The target is a RelE/StbE-family toxin from Candidatus Woykebacteria, an mRNA interferase of a type II toxin-antitoxin system. Toxins of this family cut messenger RNA, and a partner antitoxin holds them in check.

Target sequence: MKIKRTPKFKRSYKERIAIKPSLVKELEDSLQLFIESPSNPLLKDHPLVEEKFGLRSFSVNQEIRIVYQKTKNGLTLYDIGTHKQVY

The site combines the target's first strand (Met1 to Arg5), the loop after it, and helical surface running from Pro7 to Glu36. Greasy residues such as Ile3, Phe9, Tyr13, Leu27 and Ile35 sit among many basic ones, including Lys4, Arg5, Lys10 and Lys14. Glu28 and Glu36 add local negative charge.

The binder is a 71-residue minibinder: two helices, an acidic loop, and a short strand that pairs with the target's first strand.

Starting design: SERLRAYMESAASLYNSTVNAVRSGRSAIVTVLFMLLYEDLVRAARAAANGEEDEDDEDDEVEVDAEDENQ

Backbone model:
Amino acid sequence: MKIKRTPKFKRSYKERIAIKPSLVKELEDSLQLFIESPSNPLLKDHPLVEEKFGLRSFSVNQEIRIVYQKTKNGLTLYDIGTHKQVY
Amino acid sequence: SERLRAYMESAASLYNSTVNAVRSGRSAIVTVLFMLLYEDLVRAARAAANGEEDEDDEDDEVEVDAEDENQ
């Protein structure tokens, strides 16, 4: 399985998330939950539409979501931030 | 700087989380994701310490092979 992060994800992560250690911890927990229990309803995982068609998002916390694409062969993280920032 | 201190604190926490993931036998994917997030913070902290922008536009892929053995 190939794991990839886009330049946009890397910028958003460092600028929006990494500046607050508590958000980093929430990101860790949500990623672990996503990998170990992807059907967990707390993730509120759903497909995106229109210009983001083909991507999905799940919750890091009540305000922050991660935008991603997962295939059989790979996982790509595209963006992370509030609803307003990522949609 | 505030940004440097935040990156360092986040990196320390994430390093511990990565070690704990390995020791707890978490999936290789979880461990690699934590390690990549850690490496991104170390790079950002170094850039912040030097007063520079962290320009990480590399097209990097990480292959995780161990997962197939556990499925």
């Amino acid at each position: 399985m190939k794991i990839k992060r886009t330049p946009k994800f890397k910028r958003s992560y460092k600028e929006r998330i990494a500046i607050k250690p508590s958000l980093v911890k929430e990101l860790e927990d949500s990623l672990q939950l996503f990998i170990e229990s992807p059907s967990n309803p707390l993730l509120k995982d759903h497909p995106l539409v229109e210009e983001k068609f083909g991507l999905r998002s799940f919750s890091v916390n009540q305000e922050i979501r991660i935008v991603y694409q997962k295939t059989k062969n790979g996982l790509t993280l595209y963006d992370i931030g509030t609803h307003k920032q990522v949609y | 700087s505030e940004r440097l201190r935040a990156y360092m604190e986040s990196a320390a926490s994430l390093y511990n989380s990565t070690v704990n993931a390995v020791r707890s036998g978490r999936s290789a994917i979880v461990t690699v994701l934590f390690m990549l997030l850690y490496e991104d913070l170390v790079r950002a902290a170094r850039a912040a310490a030097n007063g520079e922008e962290d320009e990480d536009d590399e097209d990097d892929e990480v292959e995780v092979d161990a997962e197939d053995e556990n499925q």

No experiment stands behind any of this: the structures and the binding effects are both computational predictions.

### Round 1: positions 36 and 60

The substitutions are Leu36 to Lys, on the binder's second helix, and Asp60 to Glu, at the start of its strand. Predicted binding is weaker, so the starting design stays the running best. Leu36 packs on the target's Arg5; Lys36 keeps only a backbone hydrogen bond there. Asp60 forms salt bridges with the target's Arg5 and Lys10, and Glu60 holds neither. A likely factor is the positive charge newly placed beside Arg5, though the two changes are not separated.

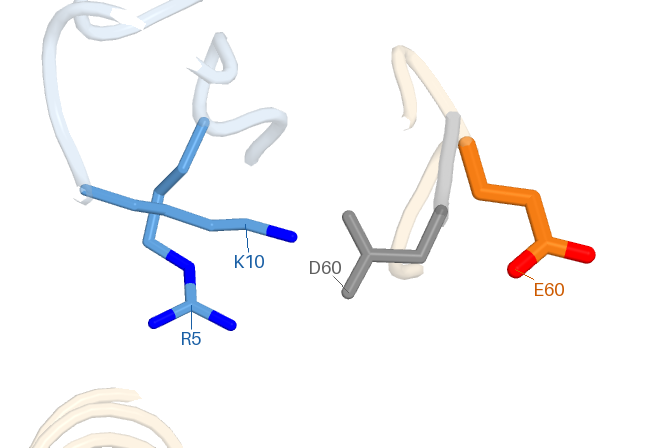
Asp60 to Glu near the target's Arg5 and Lys10, with the old side chain in gray, the new one in orange and the target's residues in blue. Throughout, dashed lines are the polar contacts of just the one model drawn; some don't hold up in repeat predictions, and the text doesn't count them.

### Round 2: positions 3, 61 and 63

Three substitutions go in together: Arg3 to Ile on the first helix, and Glu61 to Ile and Glu63 to Leu on the strand. Computed binding is essentially unchanged, and the starting design remains the running best. Arg3 loses only marginal contacts. Ile61 packs on the target's Lys2 and Lys4, where Glu61 reached Lys4 alone, and Leu63 now packs on Lys2. Perhaps the added packing offsets the negative charge given up beside these lysines.

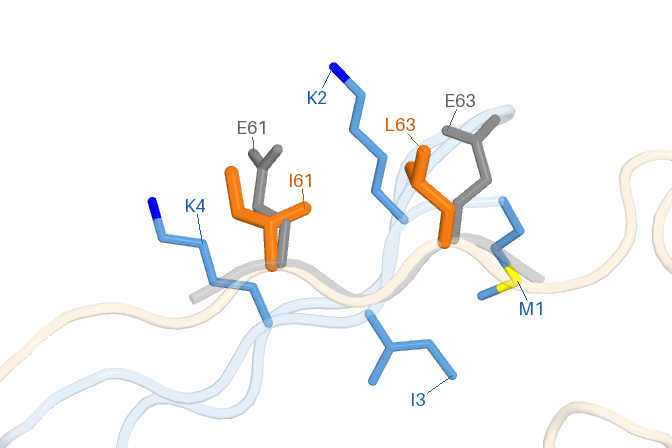
Glu61 to Ile and Glu63 to Leu beside the target's Met1, Lys2, Ile3 and Lys4.

### Round 3: positions 14, 34 and 57

Here the substitutions are Leu14 to Ala on the first helix, Phe34 to Tyr on the second, and Asp57 to Phe in the loop. The modelled interaction gets stronger, and all three carry forward in a new running best. Ala14 gives up most of Leu14's packing on the target's Val24 and Glu28. Tyr34 still packs on Glu28 and adds hydrogen bonds to that residue's backbone and to Gln32. Phe57 packs on Pro7, Lys10 and Arg11, which Asp57 hardly reached. An aromatic ring suits a proline flanked by basic side chains, which may help, but the trio is untested singly.

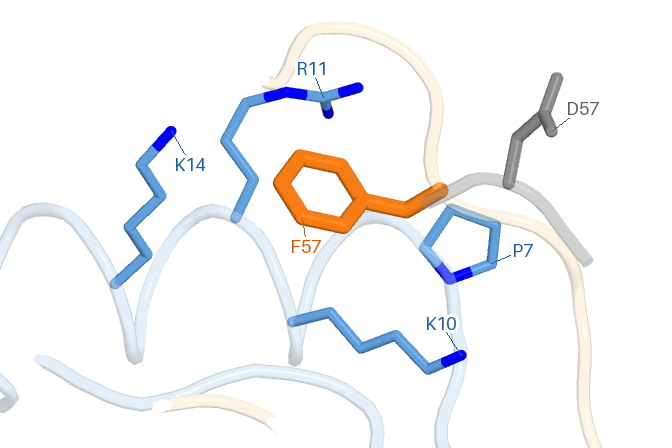
Asp57 to Phe beside the target's Pro7, Lys10, Arg11 and Lys14.

### Round 4: positions 58 and 59

Next to Phe57, the substitutions are Glu58 to Lys and Asp59 to Ala. The pair is predicted to stabilize the complex, and both join the running best. Residue 58 keeps its backbone hydrogen bond to the target's Lys10, and residue 59 still packs on Pro7. Elsewhere, Phe57 gains packing on Lys14, and Asp60 gains backbone pairing with Arg5. A small nonpolar side chain plausibly suits Pro7; the contacts show no direct benefit from Lys58.

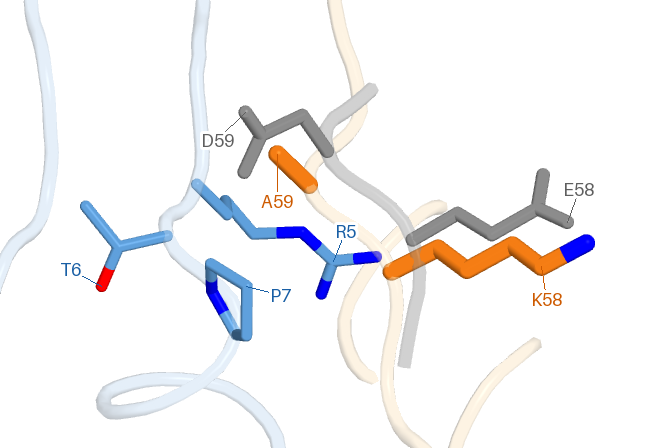
Glu58 to Lys and Asp59 to Ala near the target's Arg5, Thr6 and Pro7.

### Round 5: positions 6 and 12

Both substitutions are on the first helix: Ala6 to Asn and Ala12 to Gln. Predicted binding stays level, so the running best is kept. Asn6 packs on the target's Ile19 just as Ala6 does, and position 12 has no steady target contact either way. With the contacts intact, a flat result is unsurprising.

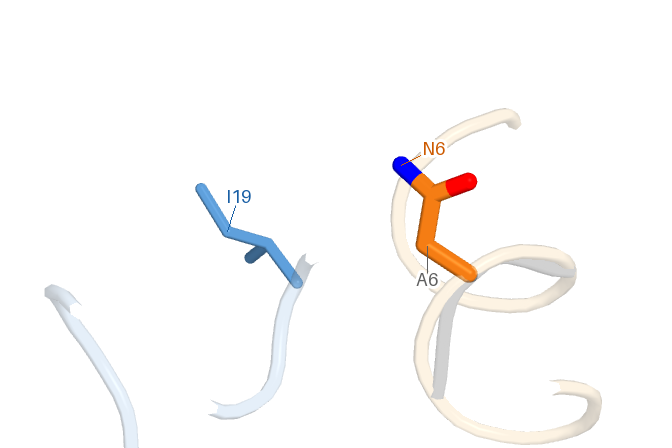
Ala6 to Asn beside the target's Ile19.

### Round 6: positions 26 and 60

The substitutions are Arg26 to Leu, in the loop between the helices, and Asp60 to Phe. Computed binding goes down sharply, and the running best stands. Arg26 packs on the target's Gln32 and Glu36 and forms a salt bridge with Glu36; Asp60 forms salt bridges with Arg5 and Lys10. The variant has no reliably modelled pose, so its new contacts cannot be read. Both replacements remove a charge that was matched by the target, a reasonable suspect for the loss.

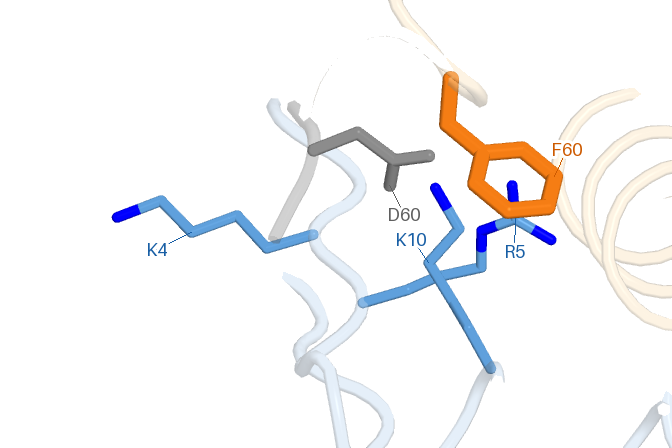
Asp60 to Phe, laid onto the earlier design's pose, near the target's Lys4, Arg5 and Lys10.

### Round 7: positions 17 and 54

Ser17 to Asp, on the first helix, is paired with Asp54 to Glu, in the loop. The modelled interaction holds steady, without displacing the running best. Ser17 hydrogen-bonds to the target's Glu28; Asp17 instead packs against it with like charge nearby. Residue 54 has only slight contact with Lys14 before and after. Two negative charges side by side would suggest a cost, yet none appears, and the contacts do not say why.

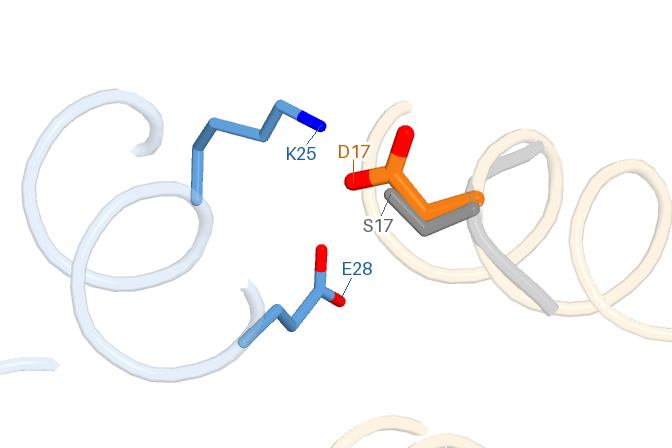
Ser17 to Asp near the target's Lys25 and Glu28.

### Round 8: positions 7, 37 and 44

This round combines Tyr7 to Asp on the first helix with Leu37 to Trp and Ala44 to Met on the second. The set is predicted to destabilize the complex strongly; the running best is unchanged. Tyr7 packs on the target's Lys14, Ala18 and Ile19, Leu37 on Phe9, Tyr13 and Leu27, and Ala44 on Lys14. No dependable pose emerges for the variant. Trp is much larger than Leu and may not fit among those three residues, but any of the changes could contribute.

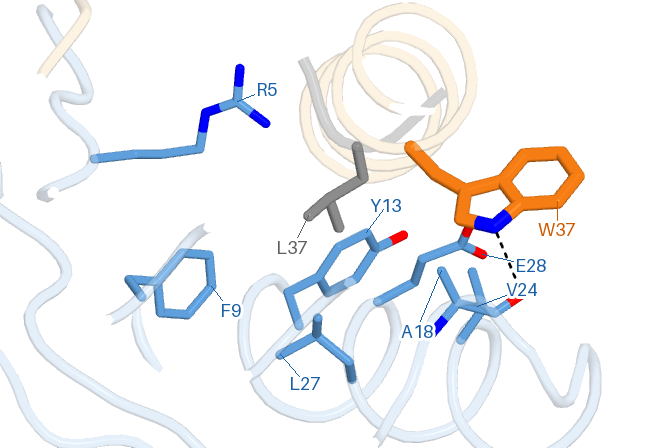
Leu37 to Trp among target residues including Phe9, Tyr13 and Leu27.

### Round 9: positions 6, 29 and 58

The substitutions are Ala6 to Val, Ile29 to Leu on the second helix, and Lys58 to His. Predicted binding barely moves, so the running best stays. Val6 keeps its packing on the target's Ile19, and His58 keeps the backbone hydrogen bond to Lys10. Leu29 still packs on Met1 and Ile35 and adds Ile3, while Tyr7 loses Ile19 and Leu33 loses Leu31. Leu and Ile are similar in size and greasiness, which fits the small effect.

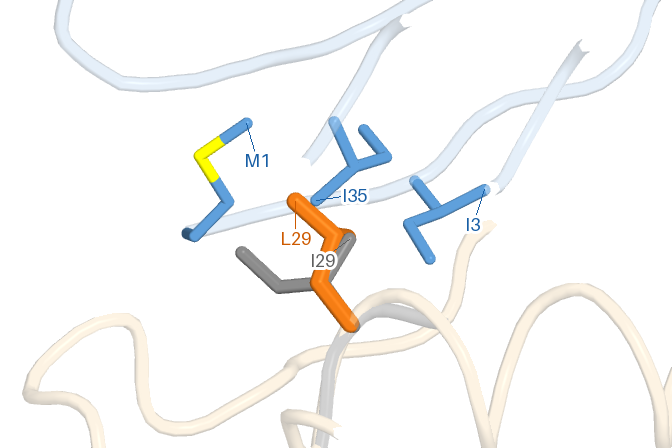
Ile29 to Leu beside the target's Met1, Ile3 and Ile35.

### Round 10: positions 7, 36 and 37

Tyr7 to Phe is combined with Leu36 to Glu and Leu37 to Ala. Computed binding falls by a large margin, and the running best is retained. Before the change, Leu36 packs on the target's Arg5 and Leu37 on Phe9, Tyr13 and Leu27; both also make backbone hydrogen bonds to the target. The variant's own contacts cannot be trusted. Ala37 is probably too small to replace Leu37's packing, although the round does not isolate it.

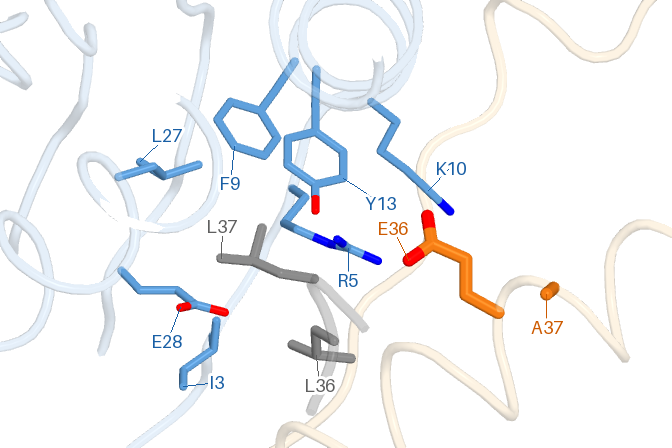
Leu36 to Glu and Leu37 to Ala, laid onto the earlier design's pose, near target residues including Arg5, Phe9 and Tyr13.

### Round 11: positions 29, 33 and 37

All three substitutions are on the second helix: Ile29 to Phe, Leu33 to Lys and Leu37 to Gly. The modelled interaction becomes much weaker, leaving the running best in place. Leu33 packs on the target's Ile3, Leu31 and Ile35, a wholly greasy setting, and Leu37 on Phe9, Tyr13 and Leu27. The variant lacks a trustworthy pose. A charged lysine in the first setting and a missing side chain in the second would both be expected to hurt.

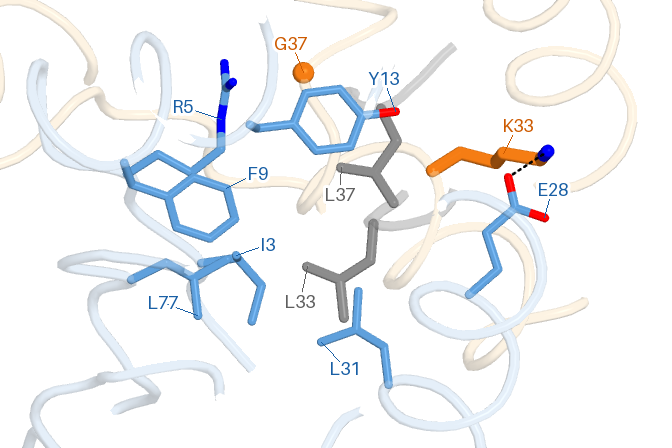
Leu33 to Lys and Leu37 to Gly near target residues including Ile3, Phe9, Tyr13 and Leu31.

### Round 12: positions 29, 37 and 61

The substitutions are Ile29 to Val, Leu37 to Phe and Glu61 to Ala. Predicted binding is far weaker, and the running best holds. Val29 packs on the target's Gln32 and Glu36 instead of Met1 and Ile35. Phe37 keeps Leu37's packing and adds Leu31, but the backbone hydrogen bond to Tyr13 disappears. Ala61 still packs on Lys2 and Lys4 without the salt bridge to Lys2. The bulk of Phe37 may disturb the local fit; its share of the loss is unknown.

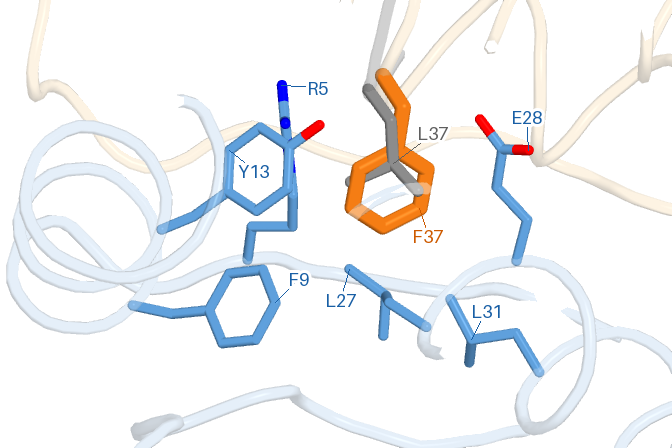
Leu37 to Phe among target residues including Phe9, Tyr13, Leu27 and Leu31.

### Round 13: positions 10 and 40

Ser10 to Ile, on the first helix, comes with Asp40 to Gln, on the second. Together they are predicted to destabilize the complex severely, so the running best does not change. The side chain of Ser10 hydrogen-bonds to the backbone of the target's Ala18 and packs on Pro21. Asp40 forms a salt bridge with Arg5 and packs on Tyr13. The variant's pose is too uncertain to interpret. Ile cannot make the hydrogen bond and Gln carries no charge, so either loss could matter.

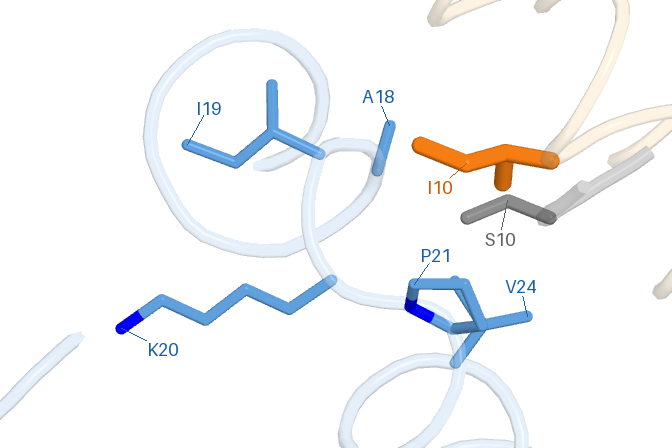
Ser10 to Ile near the target's Ala18, Ile19, Lys20, Pro21 and Val24.

### Round 14: positions 7 and 29

Two larger aromatic residues go in: Tyr7 to Trp and Ile29 to Phe. Computed binding goes down, and the running best remains. Trp7 retains packing on the target's Lys14, Ala18 and Ile19 and adds a hydrogen bond to the backbone of Lys14. Phe29 keeps Met1 and Ile35 and gains Ile3 and Leu75, while Leu41 loses Val24. On contacts alone this looks favorable, so they do not explain the result.

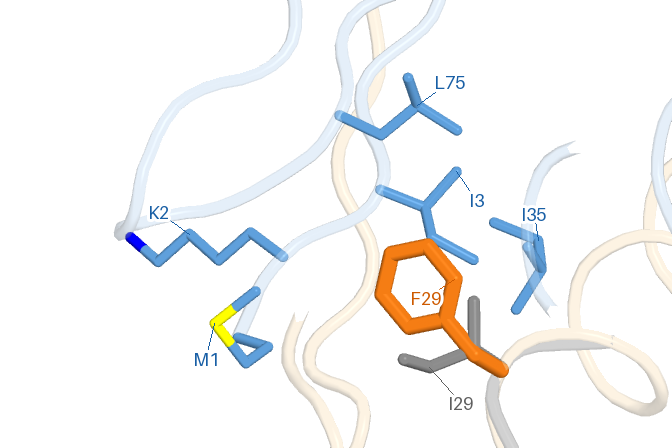
Ile29 to Phe beside the target's Met1, Lys2, Ile3, Ile35 and Leu75.

### Round 15: positions 7 and 26

Tyr7 to Trp appears again, now with Arg26 to His. The modelled interaction weakens greatly, and the running best carries on. Trp7 hydrogen-bonds to the backbone of the target's Lys14 but no longer packs on Ile19. His26 hydrogen-bonds to Glu36, without the salt bridge or the packing on Gln32 and Glu36 that Arg26 provides. Histidine is less reliably charged than arginine, which may make it a poorer partner for Glu36.

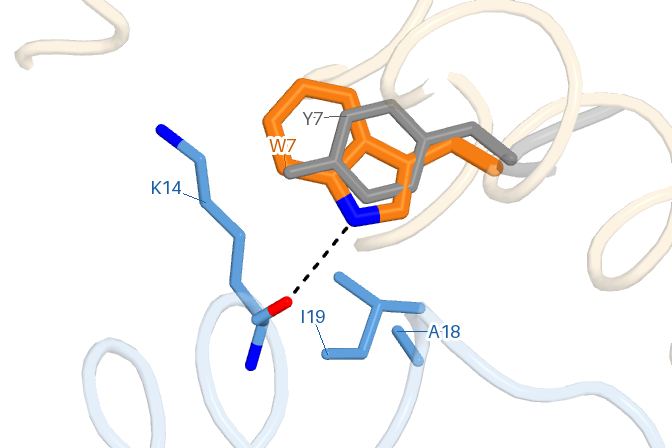
Tyr7 to Trp beside the target's Lys14, Ala18 and Ile19.

### Round 16: positions 10 and 59

The substitutions are Ser10 to Met and Ala59 to Trp. Predicted binding drops heavily, with the running best unaffected. Ser10 supplies the hydrogen bond to the backbone of the target's Ala18, and Ala59 packs on Pro7. No pose is reliable enough to show what replaces them. Met cannot make Ser10's hydrogen bond, and Trp is far bulkier than Ala; the round cannot say which counts more.

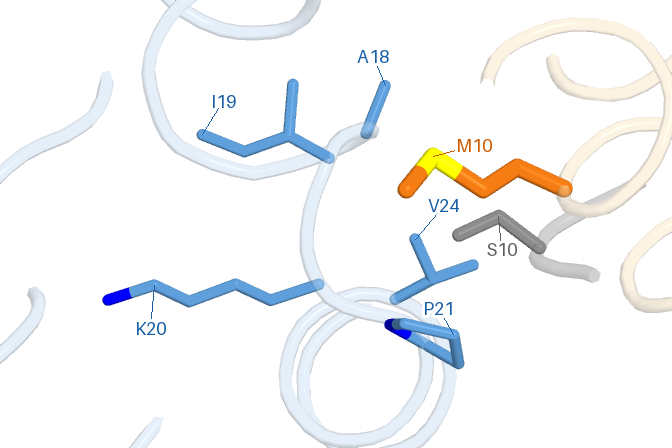
Ser10 to Met near the target's Ala18, Ile19, Lys20, Pro21 and Val24.

### Round 17: positions 36 and 41

On the second helix, Leu36 changes to Phe and Leu41 to Lys. This pair is predicted to destabilize the complex by a wide margin, and the running best is kept. Leu36 packs on the target's Arg5, and Leu41 on Tyr13, Ala18 and Val24. The variant's arrangement is not modelled with confidence. Lysine's charge is a poor match for the largely nonpolar surroundings of position 41, a plausible but unisolated cause.

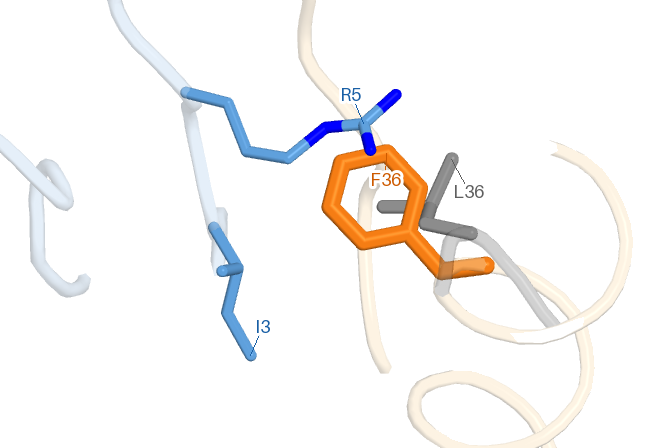
Leu36 to Phe near the target's Ile3 and Arg5.

### Round 18: positions 32, 58 and 59

The substitutions are Val32 to Pro, within the second helix, plus Lys58 to Trp and Ala59 to Gly in the loop. Computed binding is much lower, so the running best stays put. Val32 packs on the target's Ile3, residue 58 makes a backbone hydrogen bond to Lys10, and Ala59 packs on Pro7. The variant's pose is unreliable. Proline tends to disrupt a helix, and this helix carries much of the interface, so Pro32 is a natural suspect.

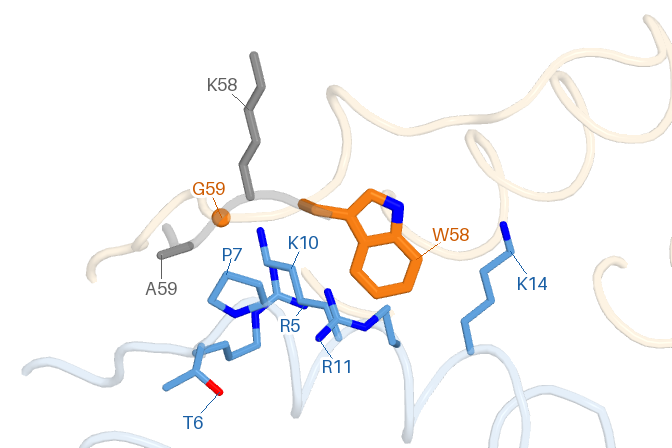
Lys58 to Trp and Ala59 to Gly near target residues including Pro7, Lys10 and Lys14.

### Round 19: positions 41 and 59

Leu41 to Met is joined by Ala59 to Ile. Predicted binding is markedly weaker, and the running best is not replaced. Met41 keeps the target's Tyr13 and Ala18 but loses Val24. Ile59 leaves Pro7 and packs on Lys4 and Thr6 instead. Asp56 gains a salt bridge with Lys10, and Ser10 loses its packing on Pro21. The larger side chain at 59 may shift the loop, though the new salt bridge shows that not every contact suffers.

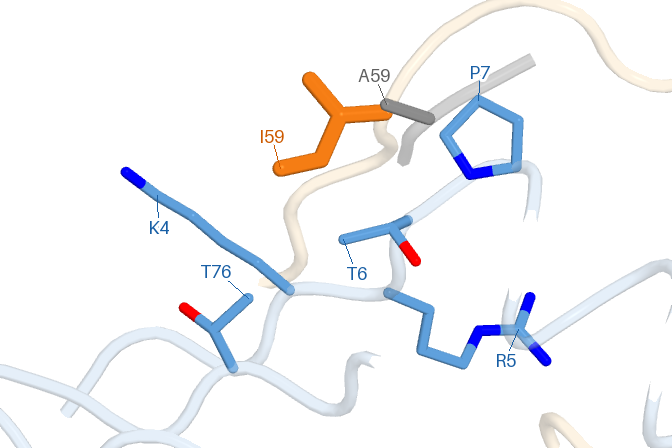
Ala59 to Ile near the target's Lys4, Arg5, Thr6, Pro7 and Thr76.

### The final design

The overall best is the design from round 4: the start plus Leu14 to Ala, Phe34 to Tyr, Asp57 to Phe, Glu58 to Lys and Asp59 to Ala. Its predicted binding is stronger than the start's.

Final sequence: SERLRAYMESAASAYNSTVNAVRSGRSAIVTVLYMLLYEDLVRAARAAANGEEDEDFKADEVEVDAEDENQ

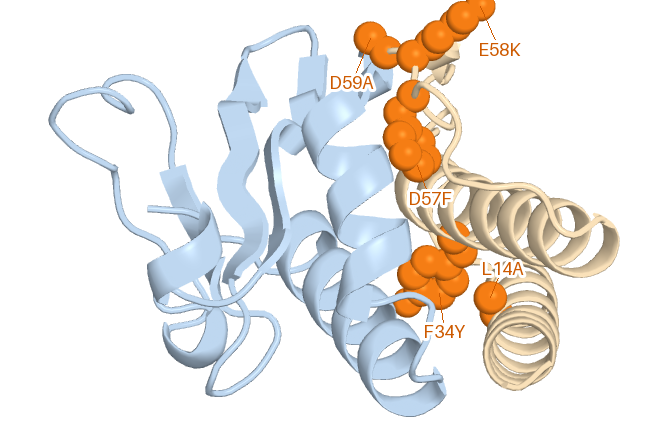
The whole final complex, with the target in pale blue, the binder in pale orange, and the side chains that differ from the start as orange spheres.

### What this target wants from a binder

The predictions favor a greasy second helix. Leu37, set among the target's Phe9, Tyr13 and Leu27, is the most tested position: Trp, Ala, Gly and Phe all appear in strongly weakened sets, always with other changes. Leu36 and Leu41 also look best left as leucine, and Leu33 sits where a charge is unlikely to fit. Position 29 accepts Leu in place of Ile, while sets with Phe or Val there do worse.

Around this core, matched polar groups seem to matter. Asp60 faces Arg5 and Lys10, and neither Glu nor Phe is a good substitute in the sets tried. Arg26 facing Glu36, Asp40 facing Arg5, and Ser10 bonded to Ala18's backbone are also worth keeping. Tyr7 is best retained, since every set that changes it loses predicted binding. Tyr34 belongs to an improved set and adds hydrogen bonds.

In the loop, the predictions favor an aromatic residue at 57 and a small nonpolar one at 59, where Ala does better than the sets with Gly, Ile or Trp. Positions 6, 12, 17 and 54 tolerate the changes tried, so they offer freedom rather than gains. The main things to avoid are charge in the greasy core, oversized side chains in tight spots, and proline within the second helix. Most of these changes were tested in combination, so each lesson is a lead for single-substitution tests.